A nanobody against a HEAT repeat-containing protein from Streptomyces

The surface that this nanobody covers on its target, a HEAT repeat-containing protein from Streptomyces, is formed by helices and their adjoining loops. Charged side chains lie there among alanines, prolines and exposed backbone.

Target sequence: MRRAVLDPDARIRYHARATLYARGHTDLAPRVYRDALAPASVPDATAIGALGGLADPGGACDVPRILDFTAHPKARVRAEAWRALSILDPRELGRRADRLAADPSDKVRRHLPGPRAD

Starting nanobody: QVQLVESGGGLVQAGGSLRLSCAASGLTSSDNIMGWFRQAPGKEREFVAAITYRGLRFYADSVKGRFTISRDNSKNTQYLQMNSLKPEDTAVYYCAAAETPPALTEEYFEYWGQGTQVTVSS

Modelled complex:
């Protein structure tokens, strides 16, 4: 159950969270995501799953940790971090739009809000 | 005013270990990233490892499991422990620092040390 909430596939994560919520564990998933992101070194698949999942139940307190992952070497992890930021703190994403536009990956840059900056 | 000073390079046999240090002065932001790049003769400078102010660590695939980056924020110093060294690790190693960048590539790091030579002999 805990592994399924961290799955890099969003549909698997969604169903796992729904199962937890049906059993009355409404705050367990945010703790699992935060704990998965806390270590000094996080496996790529775990980071993808935890960042992707945290966007739904997370809050402003998660923003500093998400920002660290926007520097990740793997584009898929950076994309998940920027997506989570766009949901949890769009103003902070807006302050960093120039950095997002400079990312070498098209998959990451698509999280840029509105018209593209020059 | 920001200065980065590397130490700990040298000559070592394959399979051996070295520890690099980089002391920073003048870094005023607590939201910075420090790291290491390396450049072998005839090659482009490549990312090795980085560590955020909050301690999140990143590694190039070629060094995962062999190199460990750490930092001591009270001393504004980062360390690179290099174990199981191979001749392919021979390069000039550069300490680098920046405000947290969108990607870990050379163009996003604005402060650089002079470099320290690491030579791994067979």
């Amino acid at each position: 159950m805990r592994r399924a909430v961290l799955d890099p596939d969003a549909r698997i994560r969604y169903h796992a969270r729904a199962t937890l919520y049906a059993r009355g564990h409404t705050d367990l998933a945010p703790r699992v995501y935060r704990d998965a992101l806390a270590p000094a070194s996080v496996p790529d698949a775990t980071a993808i799953g935890a960042l992707g999942g945290l966007a739904d139940p997370g809050g402003a307190c998660d923003v500093p940790r998400i920002l660290d992952f926007t520097a990740h070497p793997k584009a898929r992890v950076r994309a998940e971090a920027w997506r989570a930021l766009s949901i949890l703190d769009p103003r902070e994403l807006g302050r960093r739009a120039d950095r997002l536009a400079a990312d070498p990956s098209d998959k990451v840059r698509r999280h840029l809000p509105g018209p593209r900056a020059d | 005013q920001v200065q980065l000073v590397e130490s700990g390079g040298g000559l070592v046999q394959a399979g051996g270990s070295l520890r690099l240090s980089c002391a920073a002065s003048g870094l005023t932001s607590s939201d910075n990233i420090m790291g290491w790049f390396r450049q072998a003769p005839g090659k482009e400078r490549e990312f090795v490892a980085a560590i955020t102010y909050r301690g999140l660590r990143f590694y190039a695939d070629s060094v995962k499991g062999r190199f460990t980056i750490s930092r001591d924020n009270s001393k504004n110093t980062q360390y690179l422990q290099m174990n199981s060294l191979k001749p392919e690790d021979t390069a000039v190693y550069y300490c680098a620092a920046a405000e947290t960048p969108p990607a870990l590539t050379e163009e996003y790091f604005e402060y650089w040390g002079q470099g320290t030579q690491v030579t791994v002999s067979s």

Residues are numbered sequentially along each chain, not by an antibody convention. At the outset, the binder's CDR2 loop lies against target Asp68, Phe69 and Ala40, while CDR3 reaches Pro73 and the stretch from Arg99 to Pro104. All structures and changes in binding are computed, and none has been checked by experiment. Each mutant is made from and compared with the reference, the best design up to that point.

The first mutant changes leucine 56 to phenylalanine in CDR2, where the leucine rests on target Asp68 and Phe69. With phenylalanine in place, predicted binding is far weaker than for the reference. No reliable bound structure emerges, so it is only an inference that a rigid ring fits this site poorly.

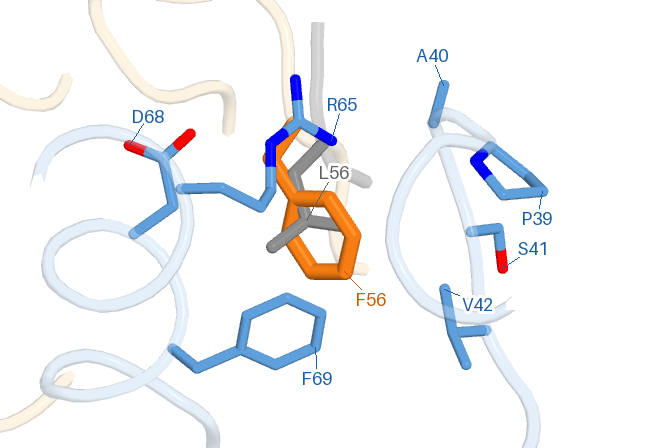
Leucine 56 to phenylalanine near target Asp68 and Phe69, with the old side chain gray, the new one orange and target residues blue. The close-ups each come from a single predicted structure, whose polar contacts are dashed; only those that persist from model to model count as bonds in the text.

In CDR3, leucine 104 to phenylalanine replaces a side chain lying against target Pro73. In comparison to the reference, this mutant shows essentially no change in predicted affinity. The ring meets the same proline, suggesting that either nonpolar group serves, and the leucine stays.

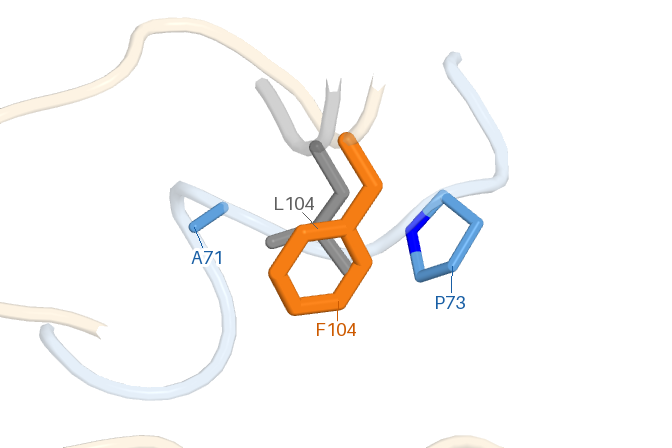
Leucine 104 to phenylalanine, with target Ala71 and Pro73.

Threonine 52 to histidine alters a CDR2 residue that sits against target Asp68. Per the model, binding moves downward relative to the reference. The mutant cannot be placed with confidence, but the larger histidine may crowd the aspartate.

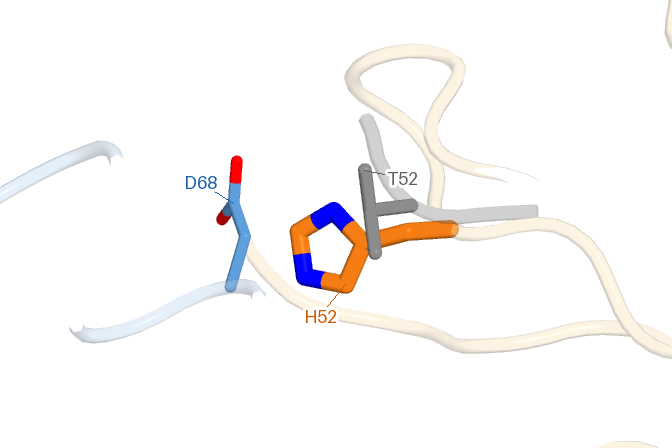
Threonine 52 to histidine beside target Asp68.

Tyrosine 108 to arginine replaces a CDR3 residue hydrogen-bonded to the backbone of target Ala102. The predicted consequence is that binding holds. Arginine also bonds to that backbone, which may explain the tolerance, and the reference is unchanged.

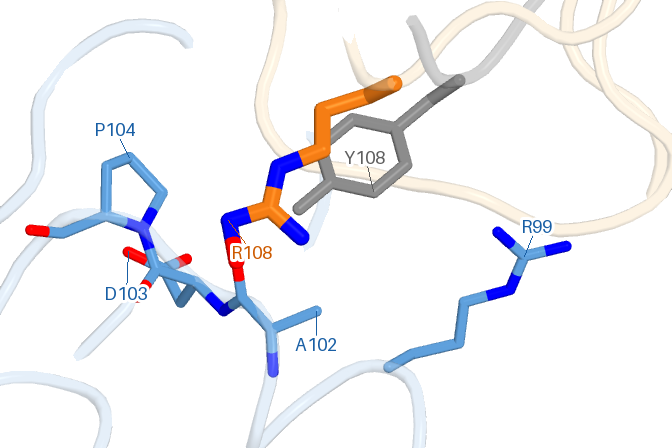
Tyrosine 108 to arginine, with target Arg99, Ala102 and Pro104.

Proline 101 to aspartate puts a charge where CDR3 only grazes target Ala71 and Arg99. For this mutant, modelled association is disfavored relative to the reference. Its contacts are uncertain; possibly the nearby arginine cannot repay the cost of stripping water from a carboxylate.

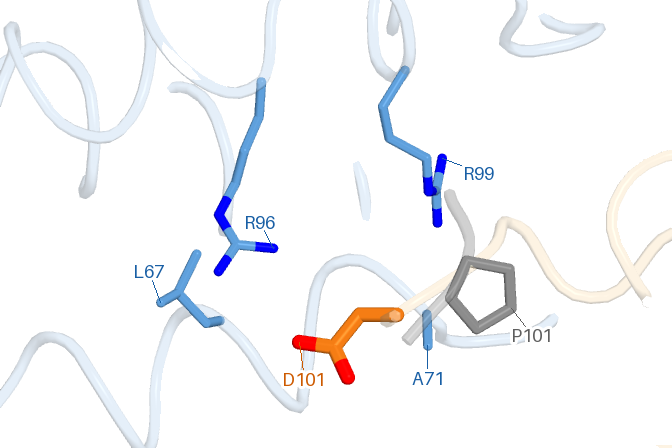
Proline 101 to aspartate among target Leu67, Ala71, Arg96 and Arg99.

Leucine 56 to arginine returns to the CDR2 position over target Asp68 and Phe69. Under this substitution, predicted affinity moves upward, and the mutant becomes the reference. Arginine preserves the packing and adds hydrogen bonds to the backbone of target Leu37 and Pro39. Its flexible stem probably stands in for leucine while its polar tip reaches farther. The gain comes despite losses elsewhere, including the salt bridge from binder Asp31 to target Arg96.

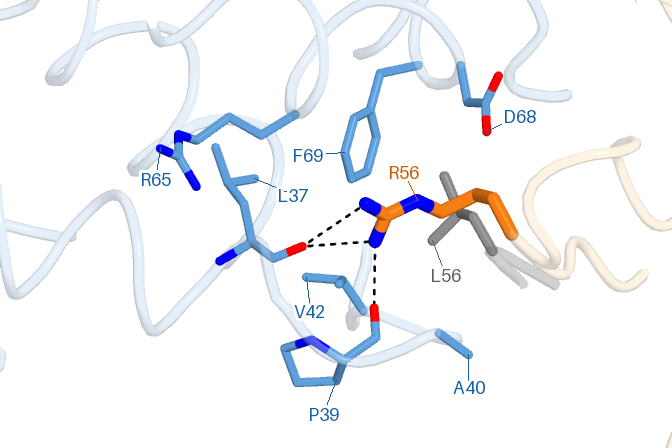
Leucine 56 to arginine, with target Leu37, Pro39, Asp68 and Phe69.

The next mutant combines threonine 52 to serine, glycine 55 to methionine, arginine 56 to glycine and arginine 57 to lysine. Between them, the old CDR2 residues contact target Asp68 and Phe69 and bond to the backbone of Leu37, Pro39 and Ala40. With these substitutions in place, computed binding is far weaker than for the reference. No dependable complex results. Losing the side chain at 56 is a plausible cause, but cannot be separated from the other changes.

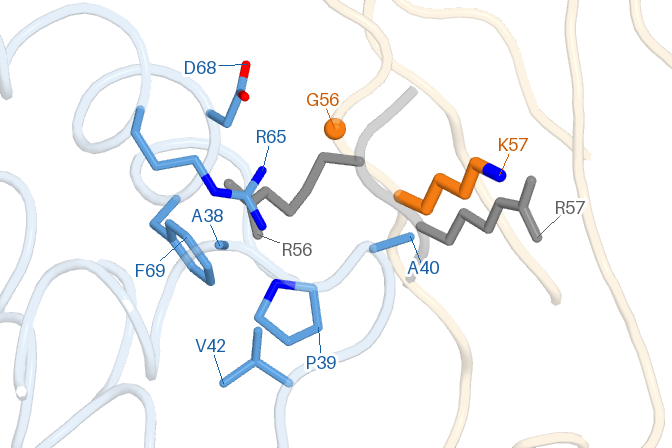
Arginine 56 to glycine and arginine 57 to lysine, with target Pro39, Ala40, Asp68 and Phe69.

Another combination is arginine 54 to glycine, glycine 55 to serine, arginine 56 to leucine and alanine 103 to methionine. In the reference, binder Arg54 pairs with target Asp68, Gly55 skims target Ala40, Arg56 bonds to the same target loop, and Ala103 of CDR3 meets target Pro104. By comparison, the mutant shows a loss of predicted affinity. Gly54 makes backbone hydrogen bonds with target Arg65 and Asp68, and Leu56 and Met103 maintain packing. The salt bridge at 54 and the hydrogen bonds at 56 are gone, however, and either loss may contribute.

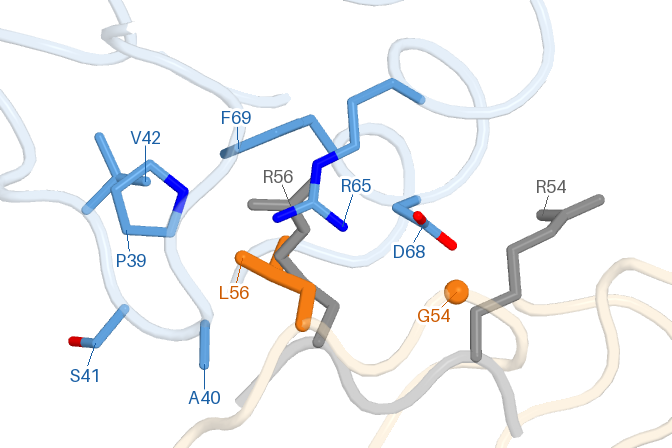
Arginine 56 to leucine and arginine 54 to glycine, with target Arg65, Asp68 and Phe69.

Glycine 55 to arginine and arginine 56 to lysine come together with proline 102 to lysine and tyrosine 108 to lysine. The old CDR2 pair lies between the target's Ala40 loop and Asp68, and the CDR3 pair touches target Ala102 and Pro104. Per the model, binding falls far below that of the reference. There is no trustworthy structure to interpret, though the added positive charge may suit this arginine-rich surface poorly.

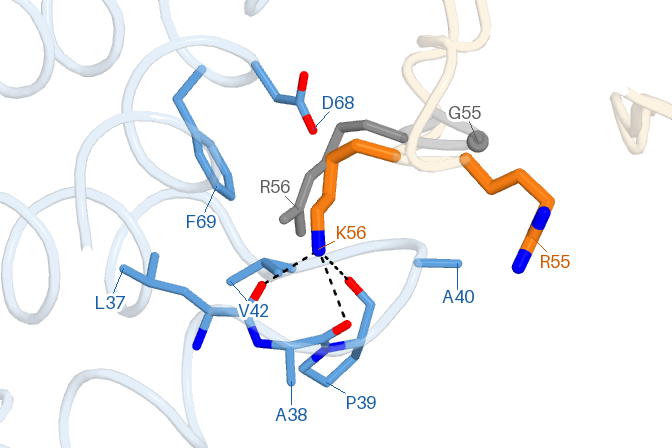
Arginine 56 to lysine and glycine 55 to arginine, with target Leu37, Ala40 and Asp68.

Arginine 54 to valine, made alone, replaces the CDR2 residue that lies along target Asp68 and forms a salt bridge with it. The predicted consequence is that binding worsens greatly. The new contacts are unresolved, but a short, uncharged side chain cannot make the ion pair, which likely accounts for the loss.

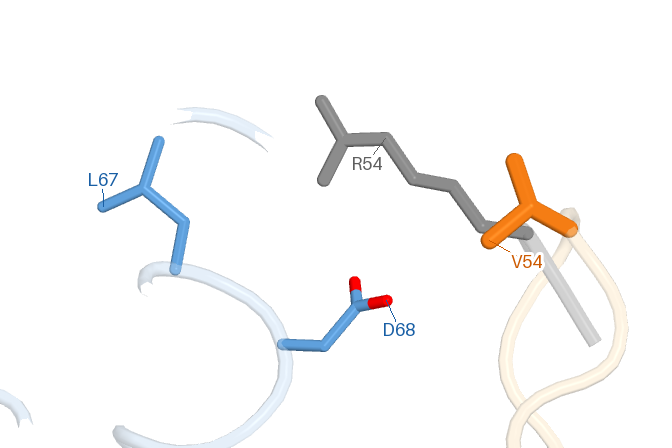
Arginine 54 to valine beside target Leu67 and Asp68.

Alanine 103 to leucine enlarges the CDR3 residue resting on target Pro104. For this mutant, computed association is disfavored relative to the reference. Leucine adds contacts with target Arg78 and Asp103, while binder Phe47 leaves target Pro73, and binder Asp31 regains target Arg96 but approaches the like charge of Asp68. These mixed changes do not clearly explain the result.

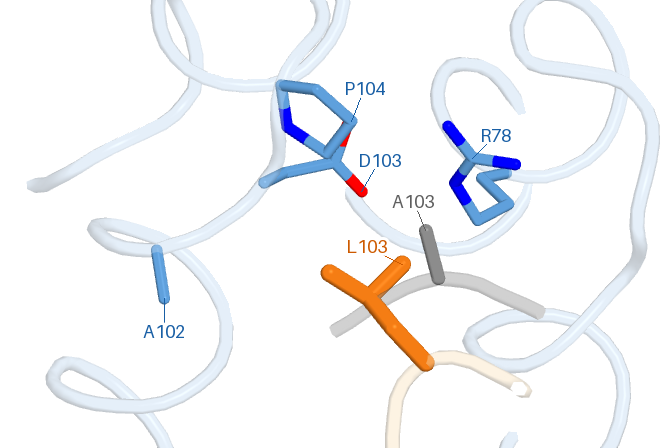
Alanine 103 to leucine, with target Arg78, Asp103 and Pro104.

The next mutant carries isoleucine 33 to methionine in CDR1, arginine 56 to leucine, arginine 57 to threonine and proline 101 to isoleucine. Binder Ile33 and Pro101 only brush target Ala71 and Arg99, respectively, while the arginines bond to the target backbone at Leu37, Pro39 and Ala40. Under these substitutions, predicted affinity moves upward, and all four pass into the reference.

The binder shifts on the target. Ile101 settles against target Leu67, Asp68 and Ala71 and makes a backbone hydrogen bond with Arg99. Thr57 keeps the backbone pairing with target Ala40 and also bonds to it through its side chain. Leu56 covers target Arg65, Asp68 and Phe69, Met33 remains peripheral, and binder Asp31 again pairs with target Arg96. The new contacts at 57 and 101 are plausible contributors, though neither is tested alone.

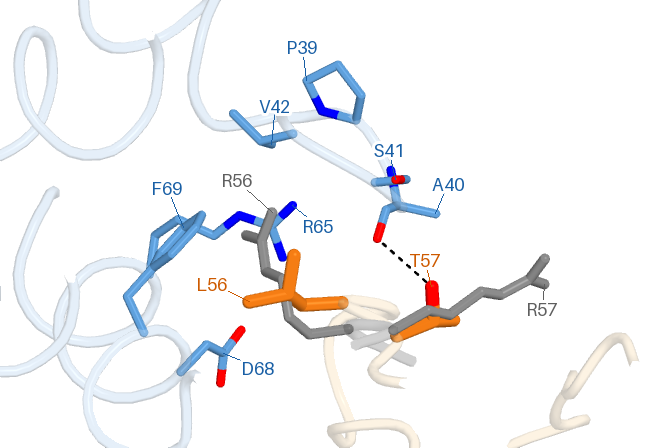
Arginine 56 to leucine and arginine 57 to threonine, with target Ala40, Arg65, Asp68 and Phe69.

Glycine 55 to glutamine adds a side chain where CDR2 hardly reaches target Ala40 and Arg65. With glutamine in place, predicted binding is about the same as for the reference. It engages the target no more than glycine does, probably because it faces solvent, and it is not retained.

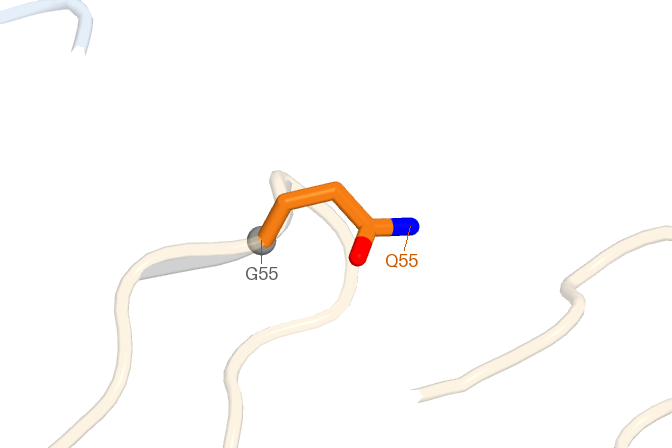
Glycine 55 to glutamine, with no target residue near enough to be drawn.

Threonine 100 to glutamate alters a CDR3 residue in faint contact with target Arg96. In comparison to the reference, the mutant shows no appreciable change in modelled affinity. Glutamate forms a salt bridge with target Arg95, but such a pair may gain little where water competes. Threonine stays.

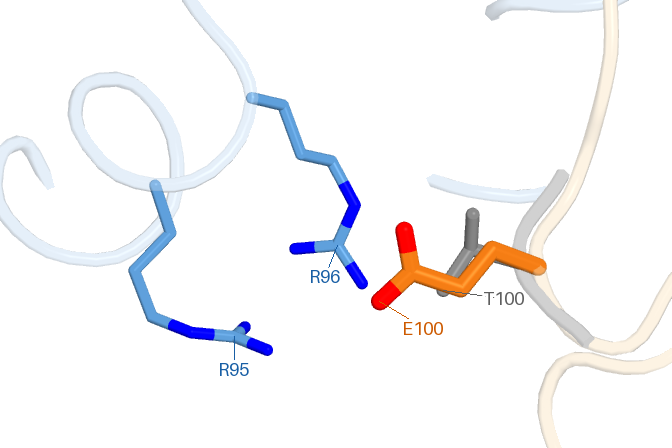
Threonine 100 to glutamate, with target Arg95 and Arg96.

Alanine 103 to threonine changes a residue that now only skirts target Arg99. Per the model, binding moves neither up nor down. Threonine seems too short to make more than glancing contact with target Arg99, Asp103 and Pro104, and the reference stands.

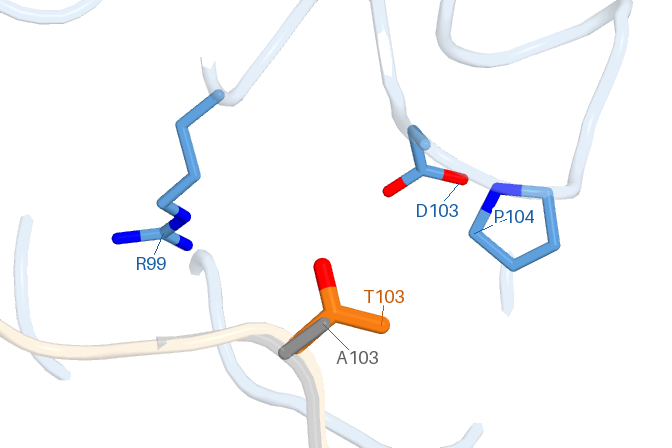
Alanine 103 to threonine, with target Arg99, Asp103 and Pro104.

Arginine 54 to aspartate reverses the charge of a residue that pairs with target Asp68 and now also bonds to the backbone of Pro64. The predicted consequence is that binding worsens sharply. No convincing bound arrangement is found. Repulsion from Asp68 is likely, although the valine mutant suggests that losing the arginine is costly in itself.

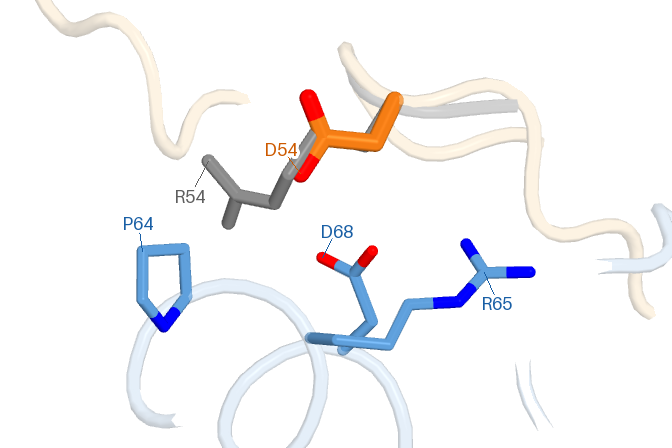
Arginine 54 to aspartate, laid onto the earlier design's pose, with target Pro64, Arg65 and Asp68.

Alanine 103 to leucine is next made in the present reference, where the alanine lies at the fringe of target Arg99. For this mutant, predicted association is favored, and it becomes the reference. Leucine packs against target Arg78, Arg99 and Asp103. The same substitution lowers predicted binding in the earlier background, where it does not pack against Arg99, so the shifted binder may present it better to the arginines' nonpolar stems. A substitution's value can depend on the residues around it.

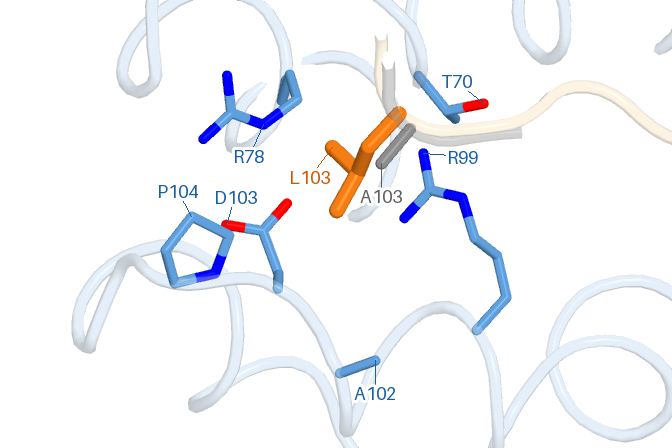
Alanine 103 to leucine among target Arg78, Arg99 and Asp103.

A further mutant joins asparagine 32 to serine, methionine 33 to tyrosine, isoleucine 101 to proline and glutamate 110 to lysine. Binder Asn32 and Glu110 have no persistent target contact, Met33 grazes target Ala71, and Ile101 engages target Asp68, Ala71 and Arg99. Under these substitutions, predicted affinity moves far downward. Tyr33 meets target Ala71 and bonds to the Asp68 backbone, but Pro101 loses the isoleucine's packing and hydrogen bond, while Ser32 and Lys110 stay out of contact. The loss at 101 is a reasonable suspect, though not an isolated one.

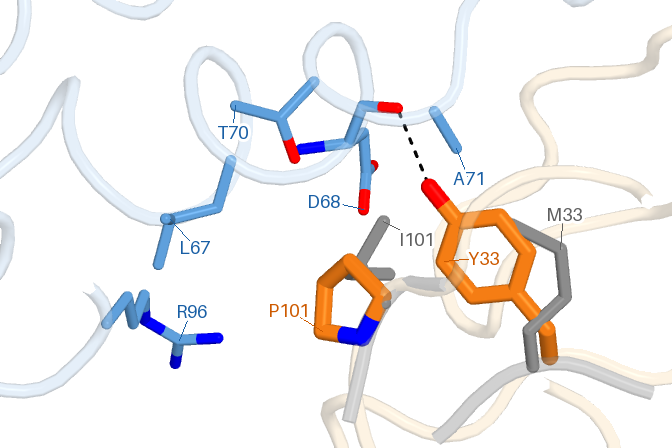
Isoleucine 101 to proline and methionine 33 to tyrosine, with target Leu67, Asp68 and Ala71.

The best design overall carries isoleucine 33 to methionine, arginine 57 to threonine, proline 101 to isoleucine and alanine 103 to leucine, with position 56 back at its original leucine. It is predicted to bind far better than the starting nanobody, and its interface is modelled with confidence.

Final sequence: QVQLVESGGGLVQAGGSLRLSCAASGLTSSDNMMGWFRQAPGKEREFVAAITYRGLTFYADSVKGRFTISRDNSKNTQYLQMNSLKPEDTAVYYCAAAETIPLLTEEYFEYWGQGTQVTVSS

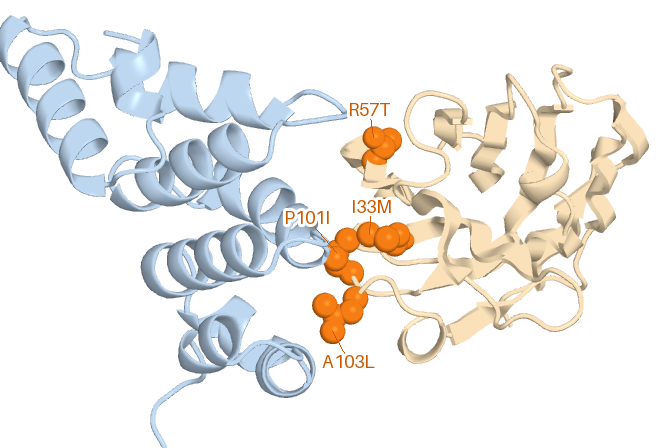
The whole final complex, with the target pale blue, the binder pale orange and side chains that differ from the start as orange spheres.

The predictions favor a binder that surrounds target Asp68 with CDR2: arginine at 54 for the salt bridge, a compact hydrogen-bonding threonine at 52, and leucine or arginine at 56 to cover Asp68 and Phe69. On either side, binder Thr57 holds the backbone of target Ala40, and binder Phe58 lies across target Ala71 to Pro73. In CDR3 they favor aliphatic side chains, with isoleucine at 101 as part of a successful combination and leucine at 103 only once that combination is present. Binder Asp31 adds a salt bridge to target Arg96.

Single substitutions at binder positions 55, 100, 104 and 108 make little predicted difference, even when one adds a salt bridge. The predictions argue against replacing Arg54, placing a ring at 52 or 56, or putting aspartate at 101, and less specifically against combinations that remove the side chain at 56, restore proline at 101 or add several positive charges.